# Replacements in a nanobody against an SRPBCC domain-containing protein, mutant by mutant

The target is an SRPBCC domain-containing protein from a Bacteroidota bacterium, whose sequence, possibly one domain of the whole, is: MPTIEQTYEMNATPEEVFEALVNADIIQDWSNDEAKMGSEVGAAFSLWGGQMFGTNLEVVKNKKLVQEWCYDQWEKPSKVTFTIKTKGKKTIVDLLHEEVPEKSVNSISDGWDAYYLGAIKKMFEEKK

The binder is a nanobody, numbered like the target simply by counting along the chain, and its starting sequence is: EVQLVESGGGLVQAGGSLRLSCVASGIDIFGKEMAWYRQPPGNERDWVATIRPFSKDYADSVKGRFTVSRDNAKNTLYLQMNSLEPEDTATYYCWDARRKIWGQGTLVTVSS

This is the structural model for those sequences.
């Protein structure tokens, strides 16, 4: 099954980036839809009206978030890892999305940029 | 107030192509589940296509011929219709799934 790897440079601190991934109010701002999310291992999440949902598998505050990631049309869950690192005054987010159905890999990859991490990046750029 | 306004319908010969537009106002469609439906003359509305942040889905009858897309900067939803058949003749409606709001519709007539 395909794996998606992407890297984003964020004009924000690691703390701000982490909060954009786990704070439901901030997620609702960049996603433009209702969100449920938390920062605890085992916490269930739901994004875009439940189209994307899952559970936090590993949380290292401001450094790493691992999720079991389900999409409503898929037979099996996938695994998403966000790794947050510093680069000078900017933050690097590495995305690893494993076990993506082959039929979905291009649409999911495009969606990360258009609606998820790309949207987060744009939010931080517009707040300058 | 939220409004969806379709355009781009018209008369086209079988085998031809049309691109429909749905301009939204009063709502930002970024990230929203949006859909196209069509109502053939004298019939109920049938689902055509749905677009979500991470997926696009199509009715079997249009799969491979129709493409749904959106331009978030223009707040506009599109339906590209290729290889049109007379059975595609209908009024086409844009739909916001969360707000359950319909557009006014645009008529597509495909002649043989």
């Amino acid at each position: 099954m395909p794996t998606i790897e992407q890297t984003y440079e964020m004009n924000a601190t690691p703390e701000e980036v982490f909060e954009a991934l786990v704070n439901a109010d901030i997620i609702q701002d960049w996603s433009n839809d209702e969100a449920k999310m938390g920062s605890e291992v085992g916490a269930a999440f739901s994004l875009w009206g439940g189209q994307m949902f899952g559970t936090n598998l590993e949380v290292v505050k401001n450094k790493k978030l691992v999720q079991e990631w389900c999409y409503d049309q898929w037979e099996k869950p996938s695994k998403v890892t966000f790794t947050i690192k510093t680069k000078g005054k900017k933050t690097i987010v590495d995305l690893l999305h494993e076990e993506v159905p082959e039929k979905s890999v291009n649409s999911i990859s495009d969606g990360w940029d258009a609606y998820y991490l790309g949207a987060i990046k744009k939010m931080f750029e517009e707040k300058k | 107030e939220v409004q969806l306004v379709e355009s781009g319908g018209g008369l086209v010969q079988a085998g031809g192509s049309l691109r429909l537009s749905c301009v939204a106002s009063g709502i930002d469609i970024f990230g929203k589940e949006m859909a196209w439906y069509r109502q053939p003359p004298g019939n109920e509305r049938d689902w055509v296509a749905t677009i979500r942040p991470f997926s696009k889905d199509y009715a079997d009858s249009v799969k491979g011929r129709f493409t749904v897309s959106r331009d978030n900067a223009k707040n506009t939803l599109y339906l590209q219709m290729n290889s049109l058949e007379p059975e595609d003749t209908a009024t086409y409606y844009c739909w916001d799934a969360r707000r359950k709001i319909w557009g006014q519709g645009t008529l597509v007539t495909v002649s043989s």

Every structure and outcome below is a computed prediction, and none has been tested in the laboratory.

1. The first mutant carries G31K + D57E, and it is much less likely to bind, by the model. G31 sits in the binder's first loop, CDR1, where it makes only slight contact with the target's S31, D33, W48 and Y115. D57, in CDR2, hydrogen-bonds to the target's Q73. With both replacements in place, the model settles on no reliable pose, so the new contacts are unknown. A long, charged lysine may suit the neighborhood of W48 and Y115 poorly, but the pair cannot show which replacement does the harm.

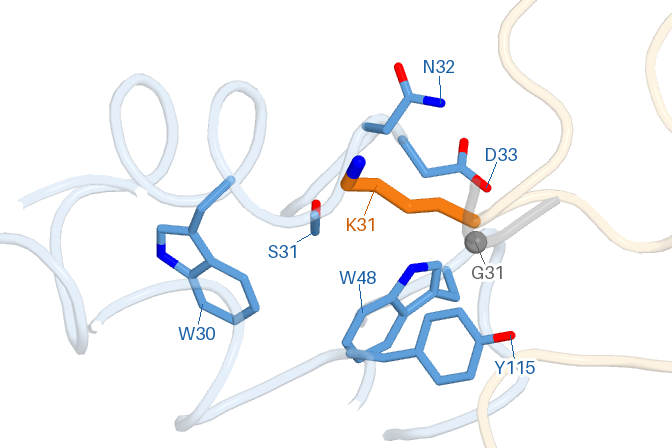
G31K laid onto the earlier pose, near the target's S31, D33, W48 and Y115; the old side chain is gray, the new one orange and the target's residues blue. The close-ups each come from a single predicted structure, whose polar contacts are dashed; the text goes by what most predictions agree on, which may be fewer bonds.

2. G31V, tried alone on the starting design, is predicted to impair binding severely. The glycine it replaces has no side chain beyond a hydrogen and only grazes the target. Valine is uncharged and water-avoiding, which on paper should suit W48 and Y115, yet the model finds no dependable placement for this mutant. The contacts do not explain why.

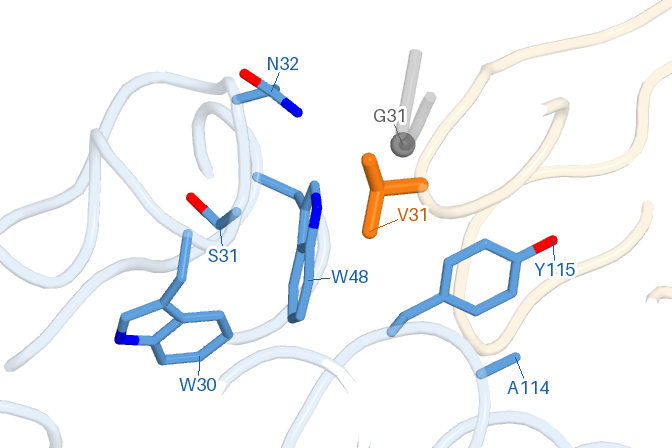
G31V beside the target's N32, W48 and Y115.

3. The next mutant joins I29H + R98N, and it is expected to be a far weaker binder. I29, in CDR1, lightly touches the target's N32. R98, in CDR3, does more: it forms salt bridges with the target's D33 and E34 and packs against E34. Asparagine is neutral, so it cannot keep those salt bridges, which probably matters here. Still, I29H changes at the same time, and the share of each stays open.

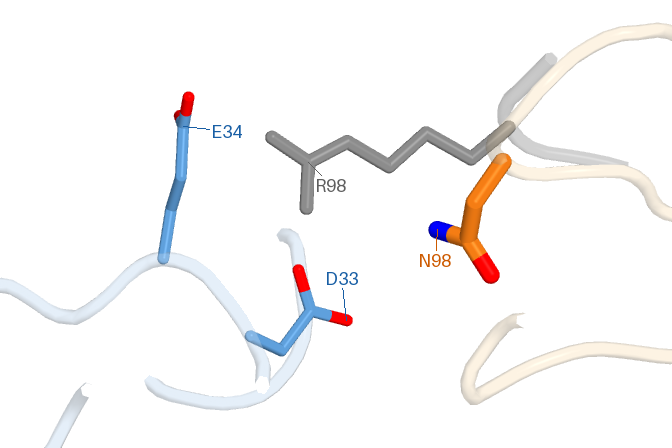
R98N laid onto the earlier pose, facing the target's D33 and E34.

4. P53L changes a single residue in CDR2, and the model expects it to reduce affinity greatly. P53 packs against the target's W48 and Y115. Leucine is just as water-avoiding as proline, so a loss of greasy character cannot be the reason. It is larger, though, and crowding is one possible cause. No trustworthy pose exists to check this, and the working design keeps its proline.

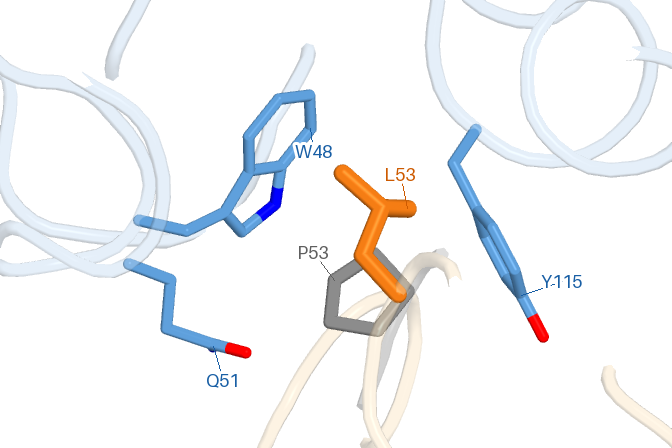
P53L near the target's W48, Q51 and Y115.

5. P53N + S55Y alters two CDR2 positions at once, and this mutant is predicted to diminish binding strongly. In the working design, P53 rests on the target's W48 and Y115, while S55 hydrogen-bonds to the target's Y71 and packs against it. Asparagine puts a polar group where proline met two aromatic residues, a likely mismatch. Tyrosine at 55 brings a large ring in place of a small side chain, but its own effect cannot be separated from that of P53N.

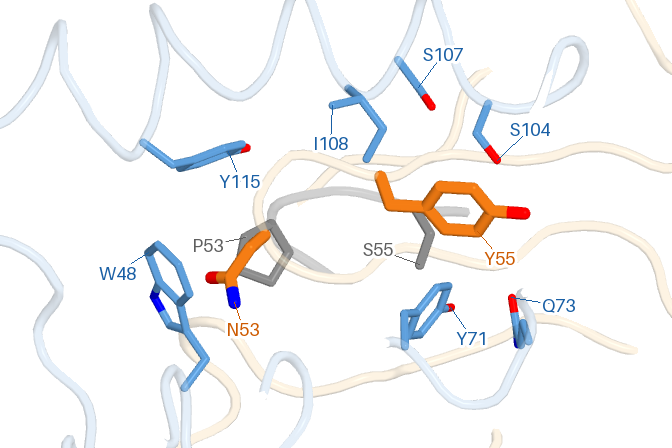
P53N and S55Y among the target's W48, Y71, S107, I108 and Y115.

6. With D28Y as its only replacement, this mutant is much less likely to bind, by the model. D28 lies in CDR1, and its backbone, not its side chain, hydrogen-bonds to the target's N32. The replacement therefore removes no side-chain bond seen in the working design. What it adds is bulk, a big ring where a small acidic group stood, and that may disturb the loop. The predicted pose is too uncertain to say more.

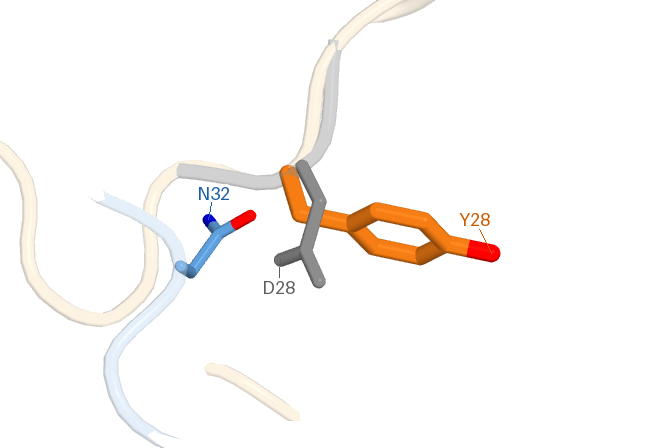
D28Y laid onto the earlier pose, next to the target's N32.

7. F30V + E33H falls entirely within CDR1, and it is expected to be a much weaker binder. F30 packs against the target's Y115 and uses its backbone to hydrogen-bond to N32. E33 hydrogen-bonds to the target's Q51. Valine has no ring and covers less surface than phenylalanine, so weaker packing on Y115 is a reasonable suspicion. Histidine at 33 may contribute too, and this mutant alone cannot divide the blame.

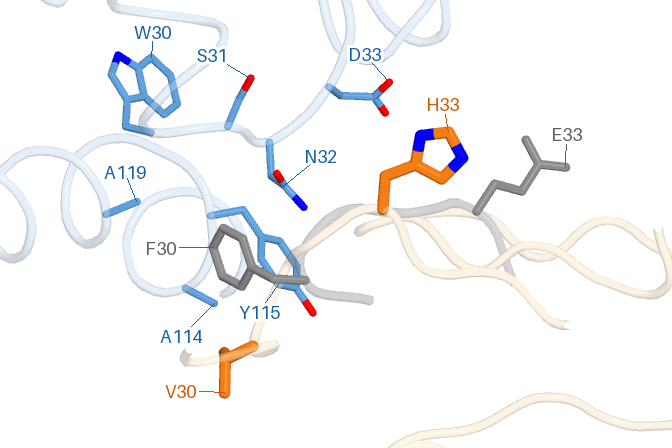
F30V and E33H near the target's N32, D33 and Y115.

8. F30L + P53Y reaches across CDR1 and CDR2, and the model predicts that it impairs binding badly. Both original residues pack against the target's Y115, and P53 also meets W48. Leucine keeps position 30 greasy but gives up the aromatic ring, while tyrosine puts a far larger side chain at 53. Either change could upset the shared contact with Y115. The model offers no firm pose that would tell them apart.

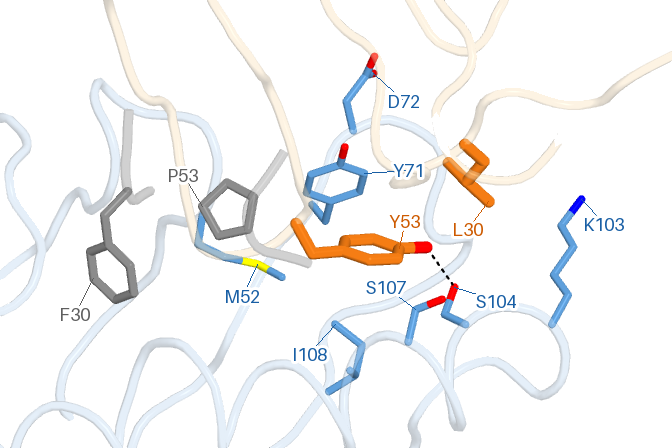
F30L and P53Y, with the target's M52, Y71, S104, S107 and I108 drawn.

9. In F30W + F54L, one ring grows and another disappears, and the mutant is predicted to diminish binding. This time there is a pose to read, and it differs from the working design's. W30 now packs on the target's W74, P101, K103 and S104 instead of Y115. F54, in CDR2, had packed on W48, M52, W69, Y71, I108, G111, W112 and Y116, with a backbone hydrogen bond to S107. L54 keeps only W48, W69, G111 and W112. The smaller, ringless leucine probably fills this pocket less well, though W30 may share in the shift.

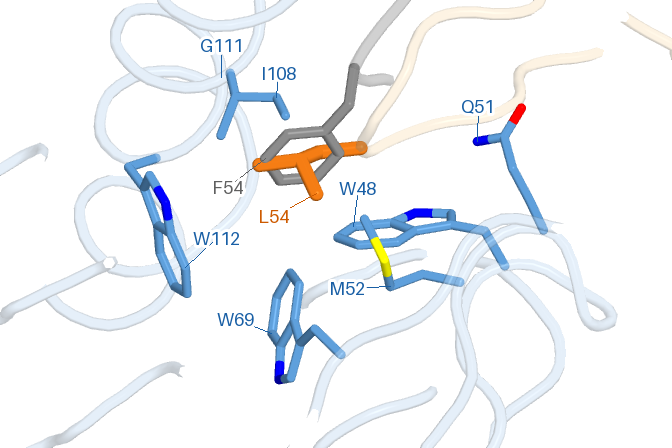
F54L among the target's W48, M52, W69, I108, G111 and W112.

10. F30I + R98N is much less likely to bind, by the model. Isoleucine replaces the ring that packs on the target's Y115, and asparagine replaces the arginine that forms salt bridges with D33 and E34. The mutant thus puts both an aromatic contact and a charge pairing at risk. Either loss is a plausible cause, but with no confident placement and two simultaneous changes, neither can be singled out. The working design is still the starting one.

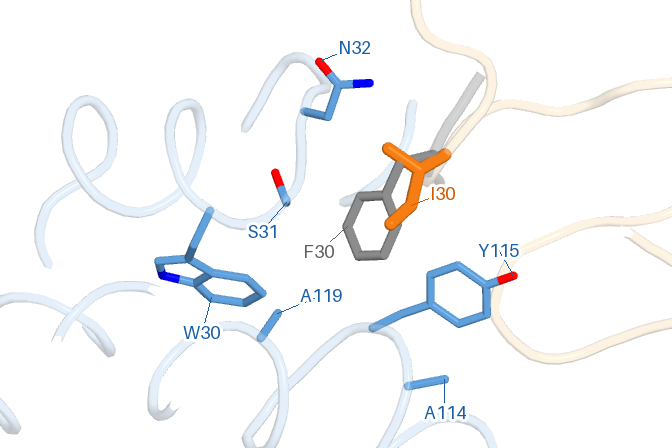
F30I laid onto the earlier pose, near the target's N32 and Y115.

11. S55F is a single replacement in CDR2, and it is expected to enhance affinity. The serine hydrogen-bonded to the target's Y71 and packed on it. The phenylalanine gives up that hydrogen bond but packs on Y71, W74 and I108, and the larger greasy surface is the likely benefit. There are costs elsewhere: the binder's R52 loses its salt bridge with D72, though it gains a hydrogen bond to Y71, and D57 lets go of Q73. F55 is carried forward into the working design.

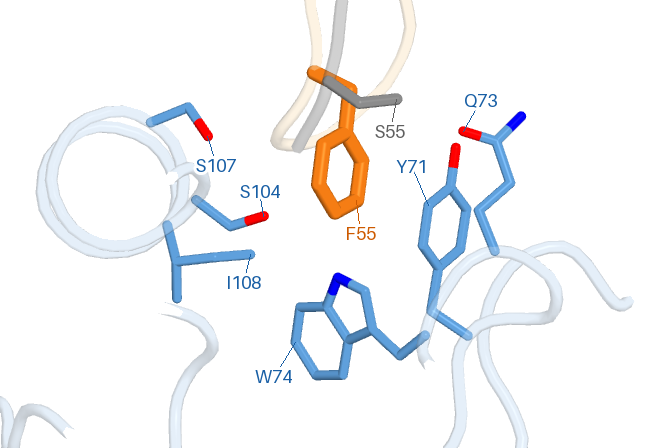
S55F against the target's Y71, W74 and I108.

12. F30V returns, now as the only replacement on the design with F55, and it is predicted to impair binding severely. Here F30 packs on the target's S31 and Y115 and has its backbone hydrogen bond to N32. Because nothing else changes, the predicted loss belongs to this position. Valine is greasy too, so the missing size and aromatic ring are the likelier reasons. F30 stays.

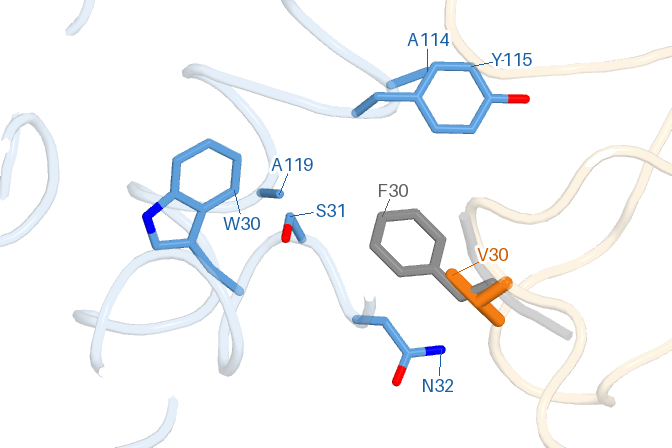
F30V near the target's S31, N32 and Y115.

13. P53V + F54Y changes two neighbors in CDR2, and the mutant is expected to be a stronger binder. V53 keeps proline's packing on the target's W48 and Y115, adds Q51, and gains a backbone hydrogen bond to Q51. Y54 keeps most of phenylalanine's contacts, including the backbone hydrogen bond to S107; it drops Y116 and picks up M52. In CDR1, G31 gains a backbone hydrogen bond to Q51, and K32 now packs on D33. Valine is compact and tyrosine keeps the ring, which may be why both fit, but their separate contributions are unknown. Both join F55 in the working design.

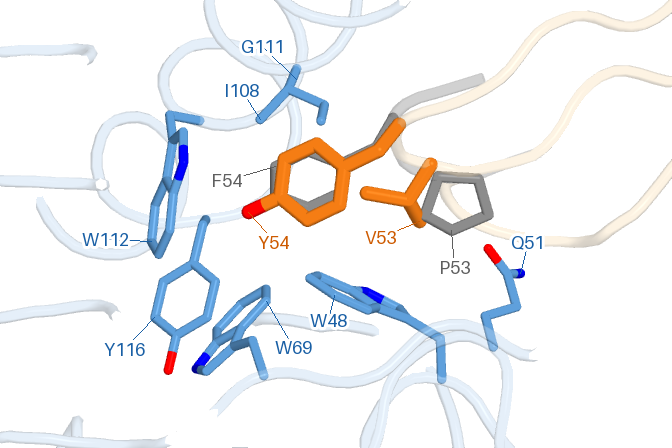
P53V and F54Y among the target's W48, Q51, I108, G111 and W112.

14. Y54W + R98F is the next mutant, and it is much less likely to bind, by the model. Y54 packs on the target's W48, M52, W69, I108, G111 and W112, while R98 holds its salt bridges with D33 and E34. Tryptophan is still aromatic but bulkier, so it may be too large for this pocket. Phenylalanine carries no charge and cannot pair with the two acids. Both explanations are plausible, and the mutant does not choose between them.

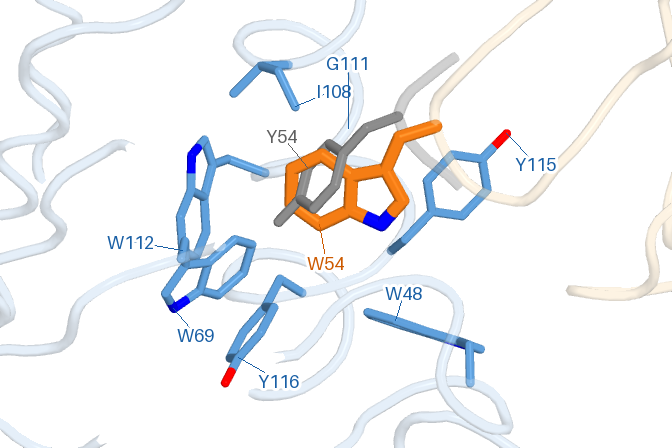
Y54W near the target's W48, W69, I108, G111 and W112.

15. D28S + G31V places two replacements in CDR1, and the pair is predicted to boost binding. S28 has no steady contact with the target, whereas D28 packed on N32 and hydrogen-bonded to it through its backbone. V31 packs on N32, W48 and Y115 and keeps the backbone hydrogen bond to Q51, so added greasy contact is a likely gain. F30 loses its contact with S31 and its backbone bond to N32. Y54 trades W69 for Y115, F55 adds S107, and D57 regains Q73. G31V failed alone on the starting design; whether D28S or the altered CDR2 makes it workable here is unresolved. Both replacements are carried forward.

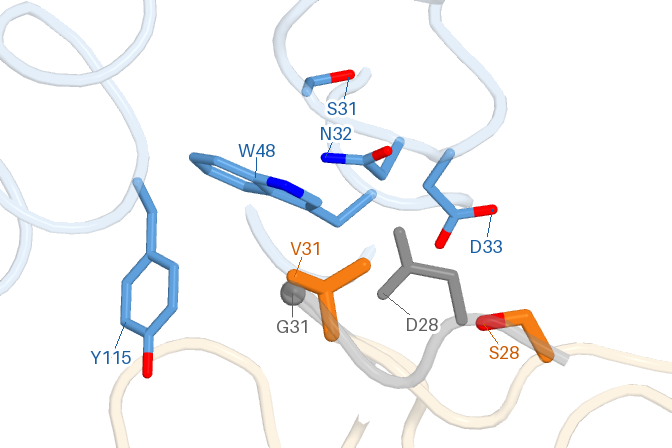
D28S and G31V near the target's N32, W48 and Y115.

16. R52T + F55W, both in CDR2, is expected to reduce affinity greatly. R52 packs on the target's Q51 and Y71 and hydrogen-bonds to Y71. F55 packs on Y71, S104, S107 and I108. Threonine is much shorter than arginine and may not reach the same partners, while tryptophan is bulkier than phenylalanine and may not fit as well. No reliable pose is available to weigh one against the other.

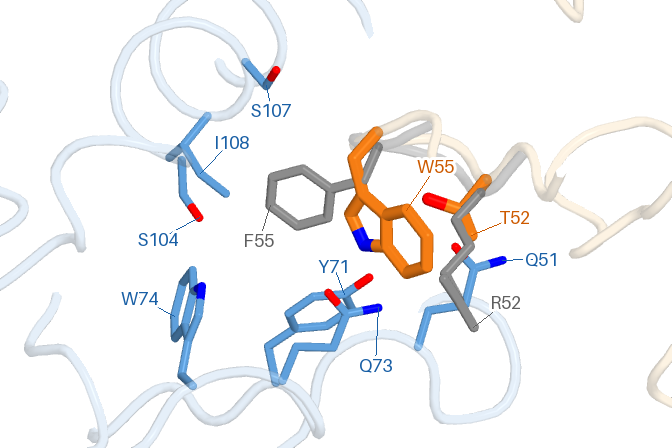
R52T and F55W laid onto the earlier pose, near the target's Q51, Y71, S107 and I108.

17. F30L + Y54G removes two aromatic rings, and the model predicts a far weaker binder. F30 packs on the target's N32 and Y115; Y54 packs on W48, M52, I108, G111 and Y115. Leucine keeps some greasy bulk, but glycine leaves essentially no side chain to fill the space beside those residues. That loss is a likely contributor, although F30L may add to it.

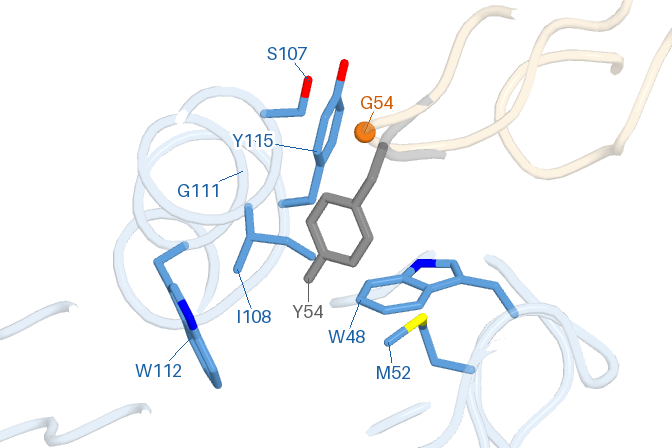
Y54G laid onto the earlier pose, among the target's W48, M52, I108, G111 and Y115.

The best design overall is therefore the mutant from paragraph 15, which differs from the start by D28S + G31V + P53V + F54Y + S55F. It is predicted to be a far stronger binder than the starting design, and its sequence is: EVQLVESGGGLVQAGGSLRLSCVASGISIFVKEMAWYRQPPGNERDWVATIRVYFKDYADSVKGRFTVSRDNAKNTLYLQMNSLEPEDTATYYCWDARRKIWGQGTLVTVSS

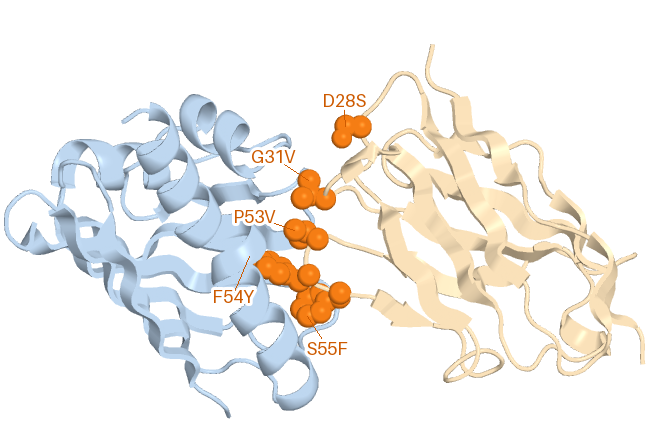
The whole final complex, with the target in pale blue, the binder in pale orange and the side chains that differ from the start as orange spheres.

What this target wants, as far as the predictions go, is mostly a greasy, aromatic surface from CDR1 and CDR2, with charge kept at the edge that meets its acids. Position 30 favors phenylalanine against the target's Y115: valine fails there even alone, and leucine, isoleucine and tryptophan appear only in losing pairs. Position 54 favors a ring of moderate size, phenylalanine or tyrosine, among W48, I108 and G111. Leucine, glycine and tryptophan do worse there, though always with a second change. Position 55 gives the clearest gain, since phenylalanine alone improves on serine by packing near Y71 and I108.

Position 53 favors something compact and greasy beside W48 and Y115. Proline serves and valine appears in a winning pair, while leucine fails alone. Position 31 can take valine in the final setting but not in the starting one, a reminder that a replacement is judged together with its surroundings. At 28, a small side chain is the safer choice, as tyrosine alone fails.

For charge and polarity, the predictions favor keeping R98 opposite D33 and R52 beside Y71, though both were replaced only in company. K32 also pairs with D33 in the final design, but no replacement tests it. What to avoid is trimming the rings at 30 and 54, or adding bulk at 28 and 53.